# Mutating a minibinder against a bacterial heme-binding protein

Target, a bacterial heme-binding protein: MSSENIPEIAVSSLSLSSAATIVDAALVLGRRSNFKPLTVAVLDAGGHLVAFKREDASGILRPQIAVGKAWGALGMRLGGRVLAQRAEAHPGFYNALNAVSEGRMVPVPGGVLVRGTDNAVIGAVGISGDIPDNDERCAIAGIEQAGLIADAG

Starting binder: MKLTEEEEMFYEFMDFFGRSSGFDSEEAERFAKLALKIYIKSGGEVPKSLAEIMKMAEENPDDYEDFFNQ

The two are predicted to dock like this:
Amino acid sequence: MSSENIPEIAVSSLSLSSAATIVDAALVLGRRSNFKPLTVAVLDAGGHLVAFKREDASGILRPQIAVGKAWGALGMRLGGRVLAQRAEAHPGFYNALNAVSEGRMVPVPGGVLVRGTDNAVIGAVGISGDIPDNDERCAIAGIEQAGLIADAG
Amino acid sequence: MKLTEEEEMFYEFMDFFGRSSGFDSEEAERFAKLALKIYIKSGGEVPKSLAEIMKMAEENPDDYEDFFNQ
């Protein structure tokens, strides 16, 4: 009985409900701010897709970019803002990491780690559609609306 | 042996790549240790592909067994 009532197991996992809240809140900010059409992807800690939306007219490459921002943040355990800075400083290393992972990492702003209240990484959000800074703003807003902690790097 | 920050990041990146590609925990750890050993022995050169990692292990079994016996 008490094991069924241990919220940490349920709270520490990125639920579909939380992921859907993140996606919808990110899109609300994008529309309220009149950003270009967005694509939003939410991955769990294992890098598997949990929730996804692509707004009308969002380009056909945006799904790959959104997923790659989130995946790269998880793989490096760093938000896309810091990843972008490190990739500029060490382009050979980061290009090689991307190559060995078969193109799965997009090291630019707009990939944001999702941390639970215990500060553990439980997933990541990736957004593509507007400039990277605006994508990042939407990801942060989505995560915070879900009551979780955003770590952009 | 202590790893540099870059070596530790590379190890964790490869572990995540394996797990996200369907490896179980033990497979992912073995894969990441192998990739790390190749990275260190090459003087910091990232392997070009999964196939290169497997080829290096098959061609040099004595060089890479240490990571599997830890």

Nothing here was measured; all structures and outcomes were computed predictions.

## Trial 1: lysine in place of Pro47

Versus the template (the best design so far, initially the starting binder), the Lys47 variant was predicted to be the weaker binder. Pro47, in a binder loop, had only grazed target Val100. The mutant could not be placed reliably, leaving its contacts unknown, but proline's rigid ring may have helped shape the loop.

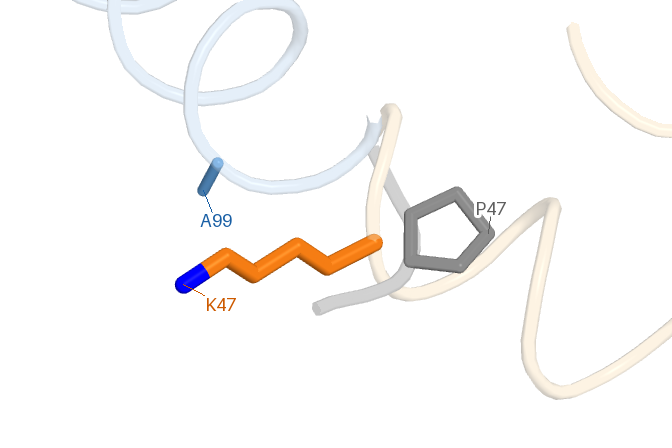
Lysine (orange) in place of Pro47 (gray), with target Ala99 (blue). Dashes in these pictures mark polar contacts in a single prediction; the text goes by what most predictions agree on, which may be fewer bonds.

## Trial 2: asparagine in place of Met14, leucine in place of Phe17

The Asn14 and Leu17 variant showed a loss in computed affinity. On the binder's first helix, Met14 had rested against target Val100, and Phe17 against target Trp71, Ser101, Glu102 and Arg104. No dependable complex emerged. A polar amide and a smaller side chain plausibly covered this surface less well, though their effects could not be separated.

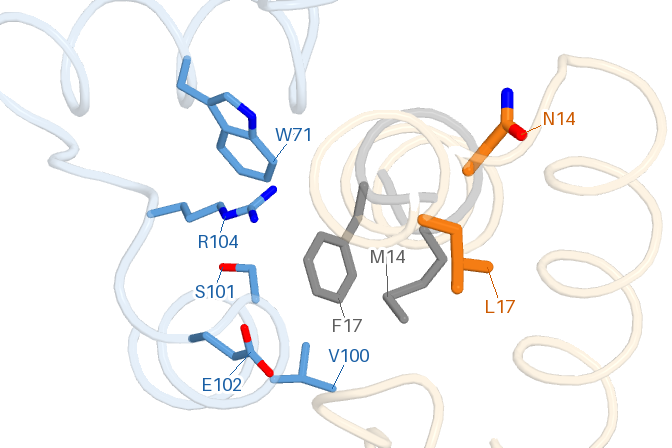
Asn14 and Leu17 overlaid on the template's pose, with target Trp71, Val100 and Arg104.

## Trial 3: asparagine in place of Glu12, lysine in place of Pro47

With Asn12 and Lys47 in the binder, the complex was predicted to be less stable. Glu12, on the first helix, had brushed target Gly75 and Arg77, as Pro47 had target Val100. The new contacts were unresolved. Because Lys47 had already fared poorly alone, this said little about asparagine.

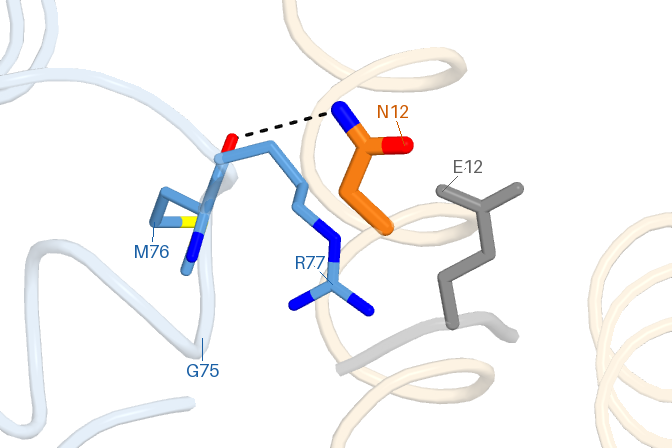
Asparagine in place of Glu12, with target Gly75, Met76 and Arg77.

## Trial 4: lysine in place of Glu12, methionine in place of Phe13

Lys12 with Met13 gave a worse binder in the prediction. Phe13, on the first helix, had nestled among target Trp71, Gly75, Met76, Leu97 and Ser101. The mutant's placement was uncertain. Flexible methionine may have filled that largely hydrophobic site poorly, or lysine may have been repelled by target Arg77.

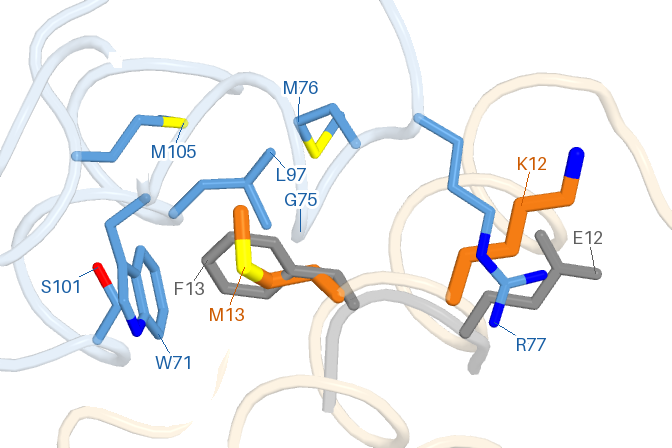
Binder mutations Lys12 and Met13, with target Trp71, Met76, Arg77 and Leu97.

## Trial 5: glutamate in place of Leu50

With Glu50 in the binder, the complex was expected to form more readily. Leu50, on the third helix, had lightly touched target Glu102, whereas glutamate made no lasting contact. The contacts did not explain the gain, although a charged group generally suits a water-facing position better than leucine does. This variant became the template.

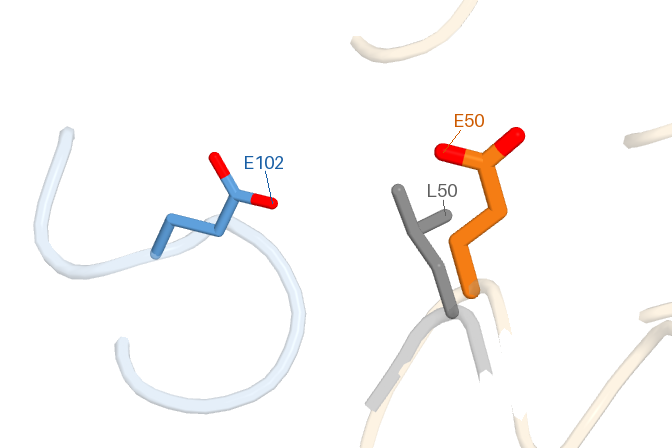
Glutamate in place of Leu50, with target Glu102.

## Trial 6: leucine in place of Lys48

The Leu48 mutant was predicted to bind less avidly than the template. Lys48, in the binder's loop, had only skimmed target Ala99 and Val100. Leucine might seem a natural partner for these nonpolar residues, but no trustworthy arrangement was found, and the loss went unexplained.

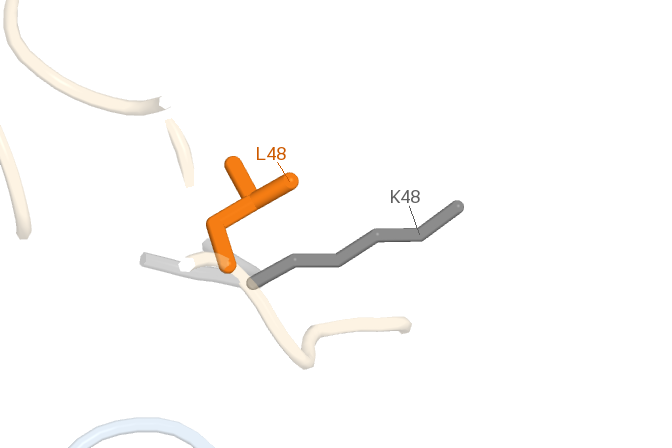
Leucine in place of Lys48, with no target residue close enough to draw.

## Trial 7: threonine in place of Ser49

Versus the template, the Thr49 variant was predicted to be by far the weaker binder. Ser49, in the same loop, had made only glancing contact with target Val100, and the mutant's position was unclear. Threonine keeps the hydroxyl but adds a methyl branch beside the backbone, which the loop perhaps could not accommodate.

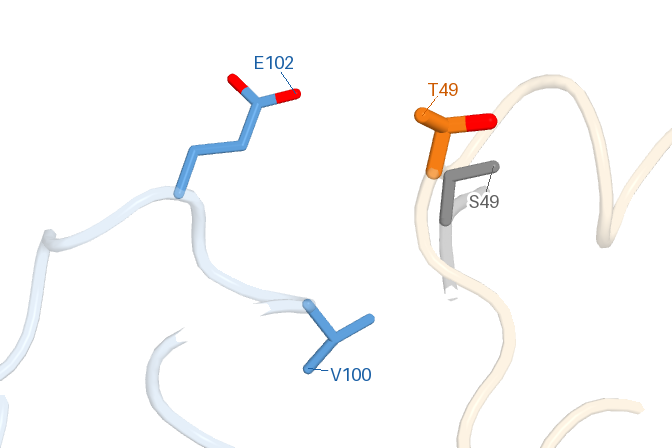
Threonine in place of Ser49, with target Val100 and Glu102.

## Trial 8: valine in place of Phe13, aspartate in place of Ser21

The Val13 and Asp21 variant lost predicted affinity. Phe13 had filled the site between target Trp71 and Leu97, while Ser21, farther along the first helix, had hydrogen-bonded to target Arg104. Neither replacement could be located with confidence. Valine was probably too short to stand in for the ring, though this trial did not isolate it.

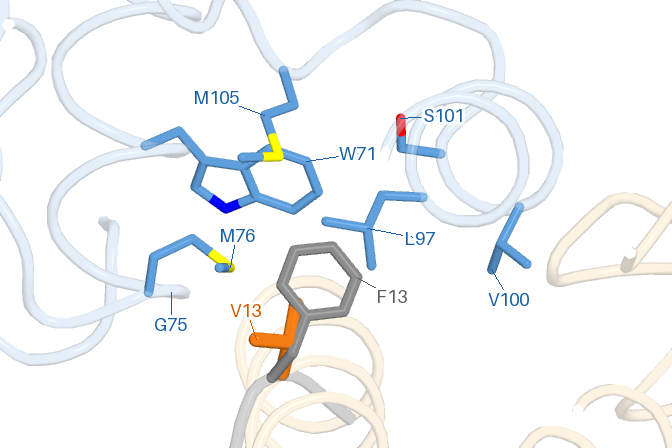
Valine in place of Phe13, with target Trp71, Met76, Leu97 and Met105.

## Trial 9: leucine in place of Pro47

Once the binder acquired Leu47, the modelled complex was less stable. No reliable structure showed whether leucine kept proline's light touch on target Val100. Charged and hydrophobic replacements had now both fared worse, suggesting that proline mattered for its restraint on the backbone.

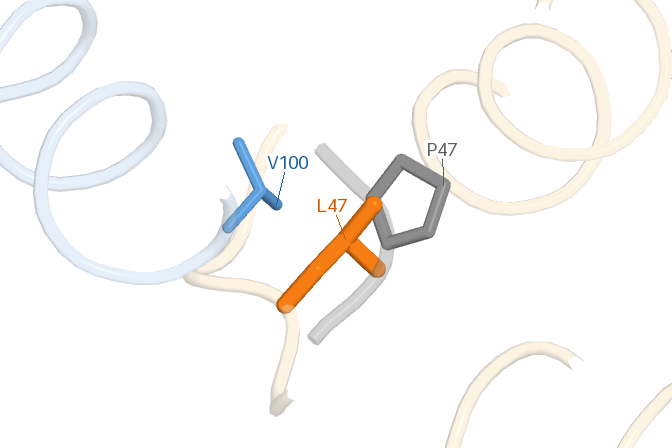
Leucine in place of Pro47, with target Val100.

## Trial 10: tyrosine in place of Ser21

The prediction for Tyr21 was a far worse binder. Serine had offered a hydrogen bond to target Arg104, and the mutant found no convincing fit. Tyrosine also has a hydroxyl, but carries it at the end of a large ring that may have overshot the arginine or crowded the interface.

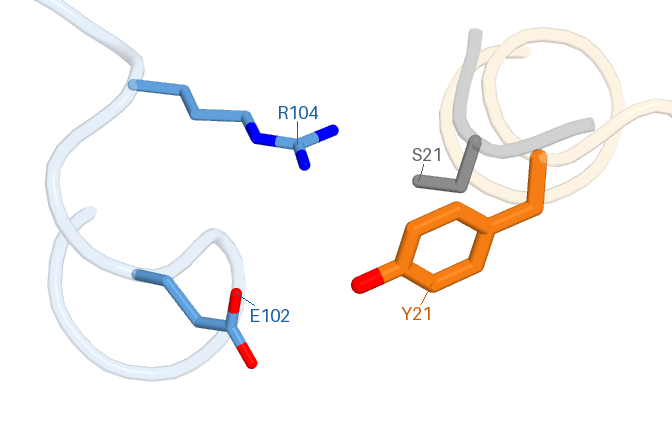
Tyrosine in place of Ser21, with target Glu102 and Arg104.

## Trial 11: glutamate in place of Phe16, tyrosine in place of Ser21

With Glu16 and Tyr21 in the binder, the complex was expected to form far less readily. Phe16, on the first helix, had lain against target Gly46, Gly47, Trp71, Leu74 and Gly75, none of which could offset a buried charge. However, the new contacts were unknown, and Tyr21 alone had caused a large loss, so glutamate's share remained open.

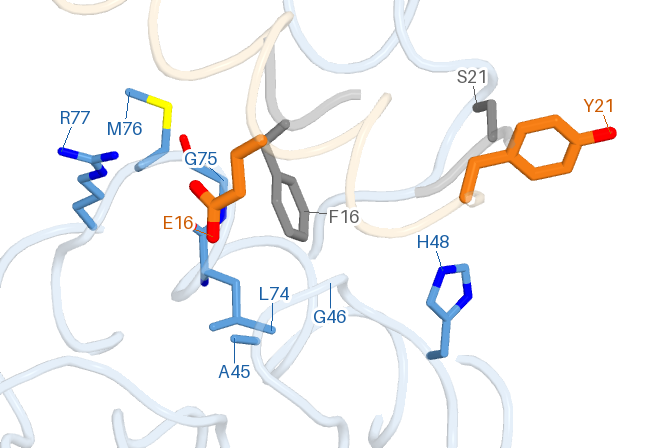
The Glu16 and Tyr21 variant overlaid on the template's pose, with target Gly46, His48, Leu74 and Gly75.

## Trial 12: aspartate in place of Ser21, methionine in place of Lys37

The Asp21 and Met37 mutant was predicted to bind more avidly than the template. Aspartate turned serine's hydrogen bond with target Arg104 into a salt bridge, a pairing of opposite charges. Binder position 37, on the second helix, had no persistent contact before or after, and binder Glu6 lost its packing against target Phe93.

The salt bridge was the likeliest explanation, although neither mutation was tested alone. It also suggested that Val13 had been the liability in trial 8. Both mutations entered the template.

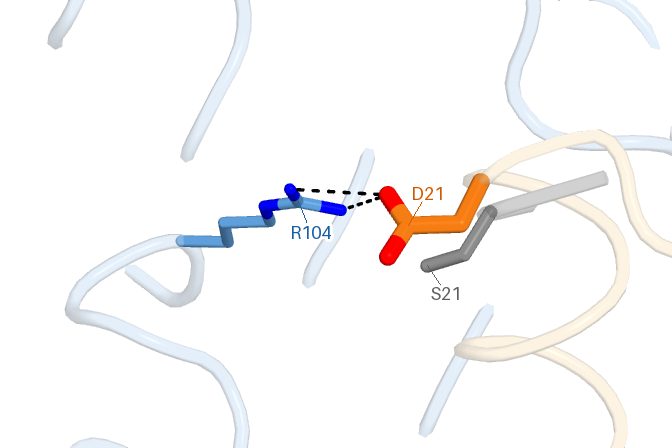
Aspartate in place of Ser21, with target Arg104.

## Trial 13: methionine in place of Phe16

Compared with the template, the Met16 variant was computed to be a much weaker binder. Phe16 had covered target Trp71, Leu74 and the nearby glycines, and the mutant could not be positioned reliably. Glycines leave the backbone exposed, so a flat ring probably suited this patch better than a flexible chain, even a hydrophobic one.

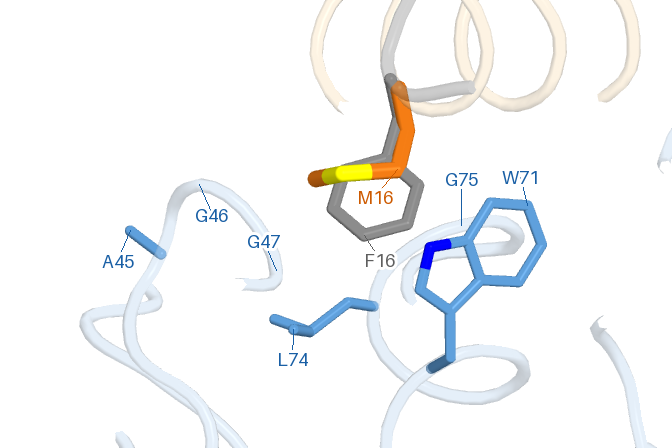
Methionine in place of Phe16, with target Gly46, Gly47, Trp71 and Leu74.

## Trial 14: tyrosine in place of Leu34, leucine in place of Lys48

The Tyr34 and Leu48 variant gained predicted affinity. Binder position 34, on the second helix, still made no steady contact, and Leu48 merely grazed target Val100. Elsewhere, binder Glu6 and Phe10 gained packing against target Phe93, and binder Phe13 against target Met105. Binder Ser20 lost packing against target Trp71, as did binder Val46 against target Phe93 and Ala96.

The binder seemed to have settled differently. Leu48 alone had hurt in trial 6, so Tyr34 or the intervening mutations may have changed its effect or outweighed it. Both were carried forward.

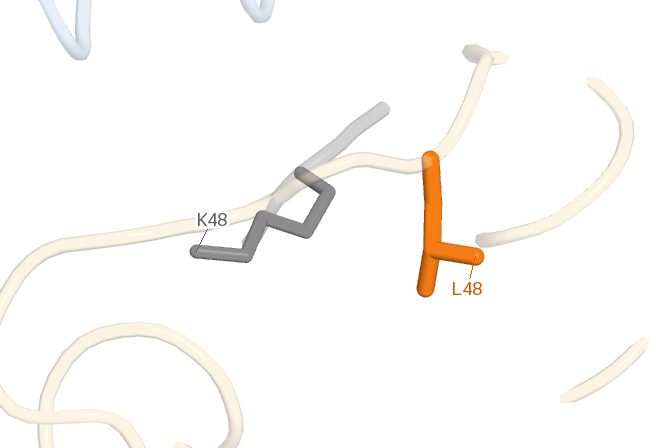
Leucine in place of Lys48, with no target residue within drawing range.

## Trial 15: arginine in place of Glu27

With Arg27 in the binder, the complex was predicted to be more stable. Neither side chain at this second-helix position held a contact with the target, so the interface offered no direct explanation. Reversing a charge may have eased repulsion within the acidic binder. Arg27 joined the template.

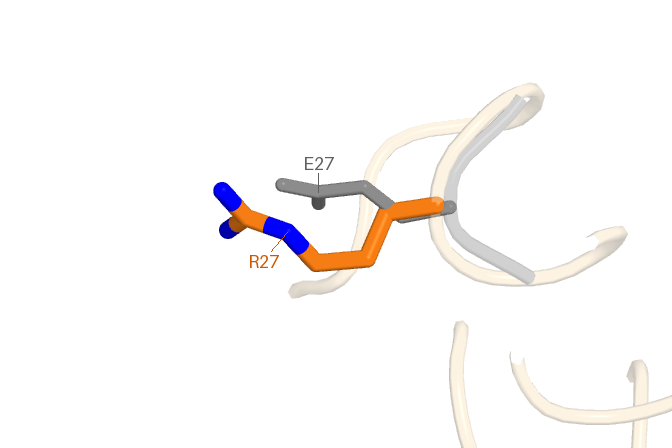
Arginine in place of Glu27, with no target residue near enough to show.

## Trial 16: tyrosine in place of Phe17, glutamine in place of Asp21

Tyr17 with Gln21 was modelled as a worse binder. Tyrosine kept the ring's packing against target Trp71, Ser101 and Arg104 and added a hydrogen bond to that arginine. Neutral glutamine, however, gave up the salt bridge and only brushed Arg104. A bridge present in the template between binder Glu12 and target Arg77 also disappeared. The new hydrogen bond apparently did not repay these losses.

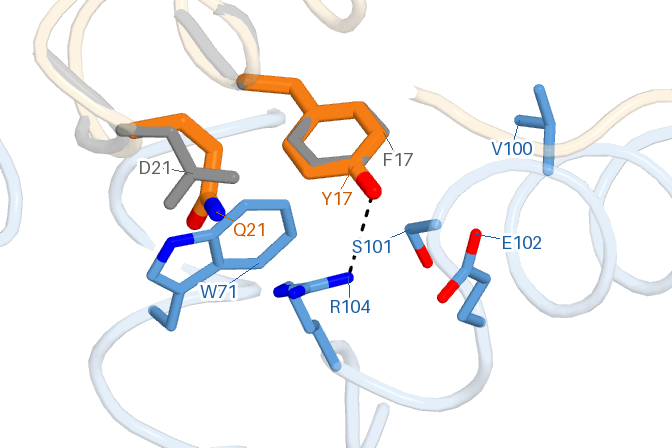
Binder mutations Tyr17 and Gln21, with target Trp71, Ser101 and Arg104.

## Trial 17: alanine in place of Glu50, serine in place of Tyr64

With Ala50 and Ser64 in the binder, the complex was expected to form about as readily as before. Glu50 had by now lightly touched target Glu102 and Arg104, whereas alanine skimmed target Val100. Binder position 64, on the fourth helix, had no lasting contact either way. Binder Tyr39 gained packing against target Ala96 while binder Glu12 lost its bridge to target Arg77, perhaps an even trade. The template stayed unchanged.

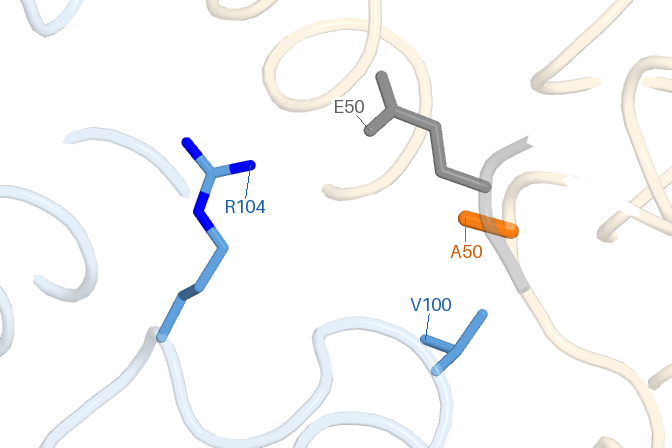
Alanine in place of Glu50, with target Val100 and Arg104.

## Trial 18: tryptophan in place of Glu6, arginine in place of Phe13

The Trp6 and Arg13 mutant was predicted to bind far less avidly than the template. Glu6, early in the first helix, had leaned on target Phe93, and Phe13 had sat among target residues including Trp71, Met76, Leu97 and Met105. No credible complex emerged. Burying arginine's charge there would probably be costly, though tryptophan's bulk may also have contributed.

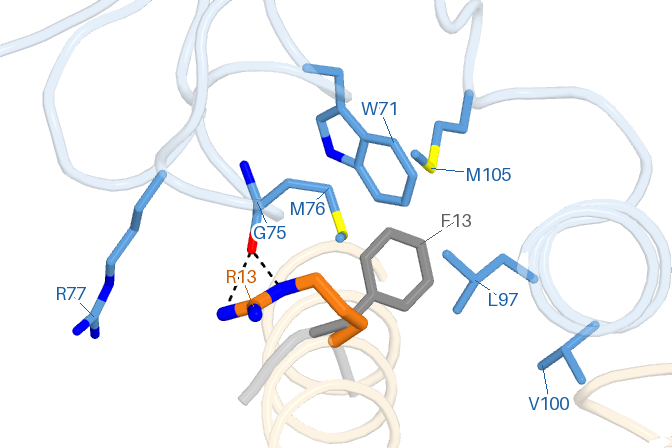
Arginine in place of Phe13, with target Trp71, Met76, Leu97 and Met105.

## The final design

The best design was the template from trial 15, predicted to bind far better than the start. It carried aspartate in place of Ser21, arginine in place of Glu27, tyrosine in place of Leu34, methionine in place of Lys37, leucine in place of Lys48 and glutamate in place of Leu50. Its interface was modelled with confidence.

Final binder: MKLTEEEEMFYEFMDFFGRSDGFDSERAERFAKYALMIYIKSGGEVPLSEAEIMKMAEENPDDYEDFFNQ

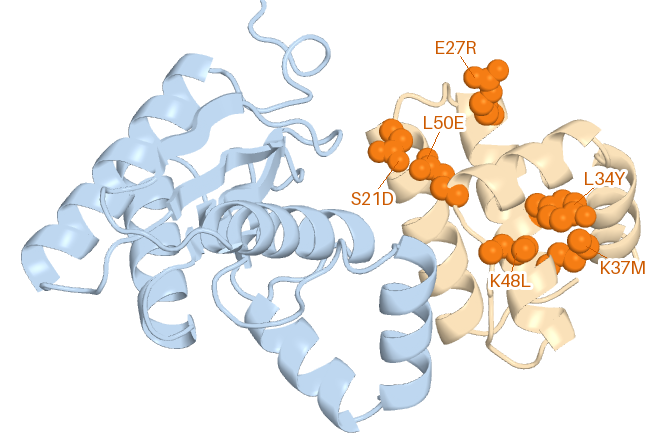
The final complex, with the target pale blue, the binder pale orange and side chains that differ from the start as orange spheres.

## What this target wants from a binder

The predictions favored a first helix presenting aromatic rings around target Trp71. Binder Phe13 occupied the hydrophobic site by target Met76, Leu97 and Met105, Phe16 covered the glycine-rich patch, and Phe17 reached target Ser101 and Arg104. Of these rings, only Phe16 was tested alone. Binder Glu6, Met9, Phe10 and Tyr39 extended the packing to target Phe93, and binder Met14 and Val46 to target Val100.

Around that core, the predictions favored a short acidic side chain at binder position 21, facing target Arg104. The final model also paired binder Glu12 with target Arg77, despite the like charge of binder Arg19 near that arginine. Binder Ser20 made a hydrogen bond to target Trp71 and a backbone hydrogen bond with target His48.

The predictions disfavored variants that removed the first helix's rings at 13, 16 or 17, put bulky tyrosine at 21, or replaced Pro47 or Ser49 in the binder's loop. Most retained mutations lay at positions with little or no target contact, so the favored course was to preserve the aromatic face and vary its surroundings.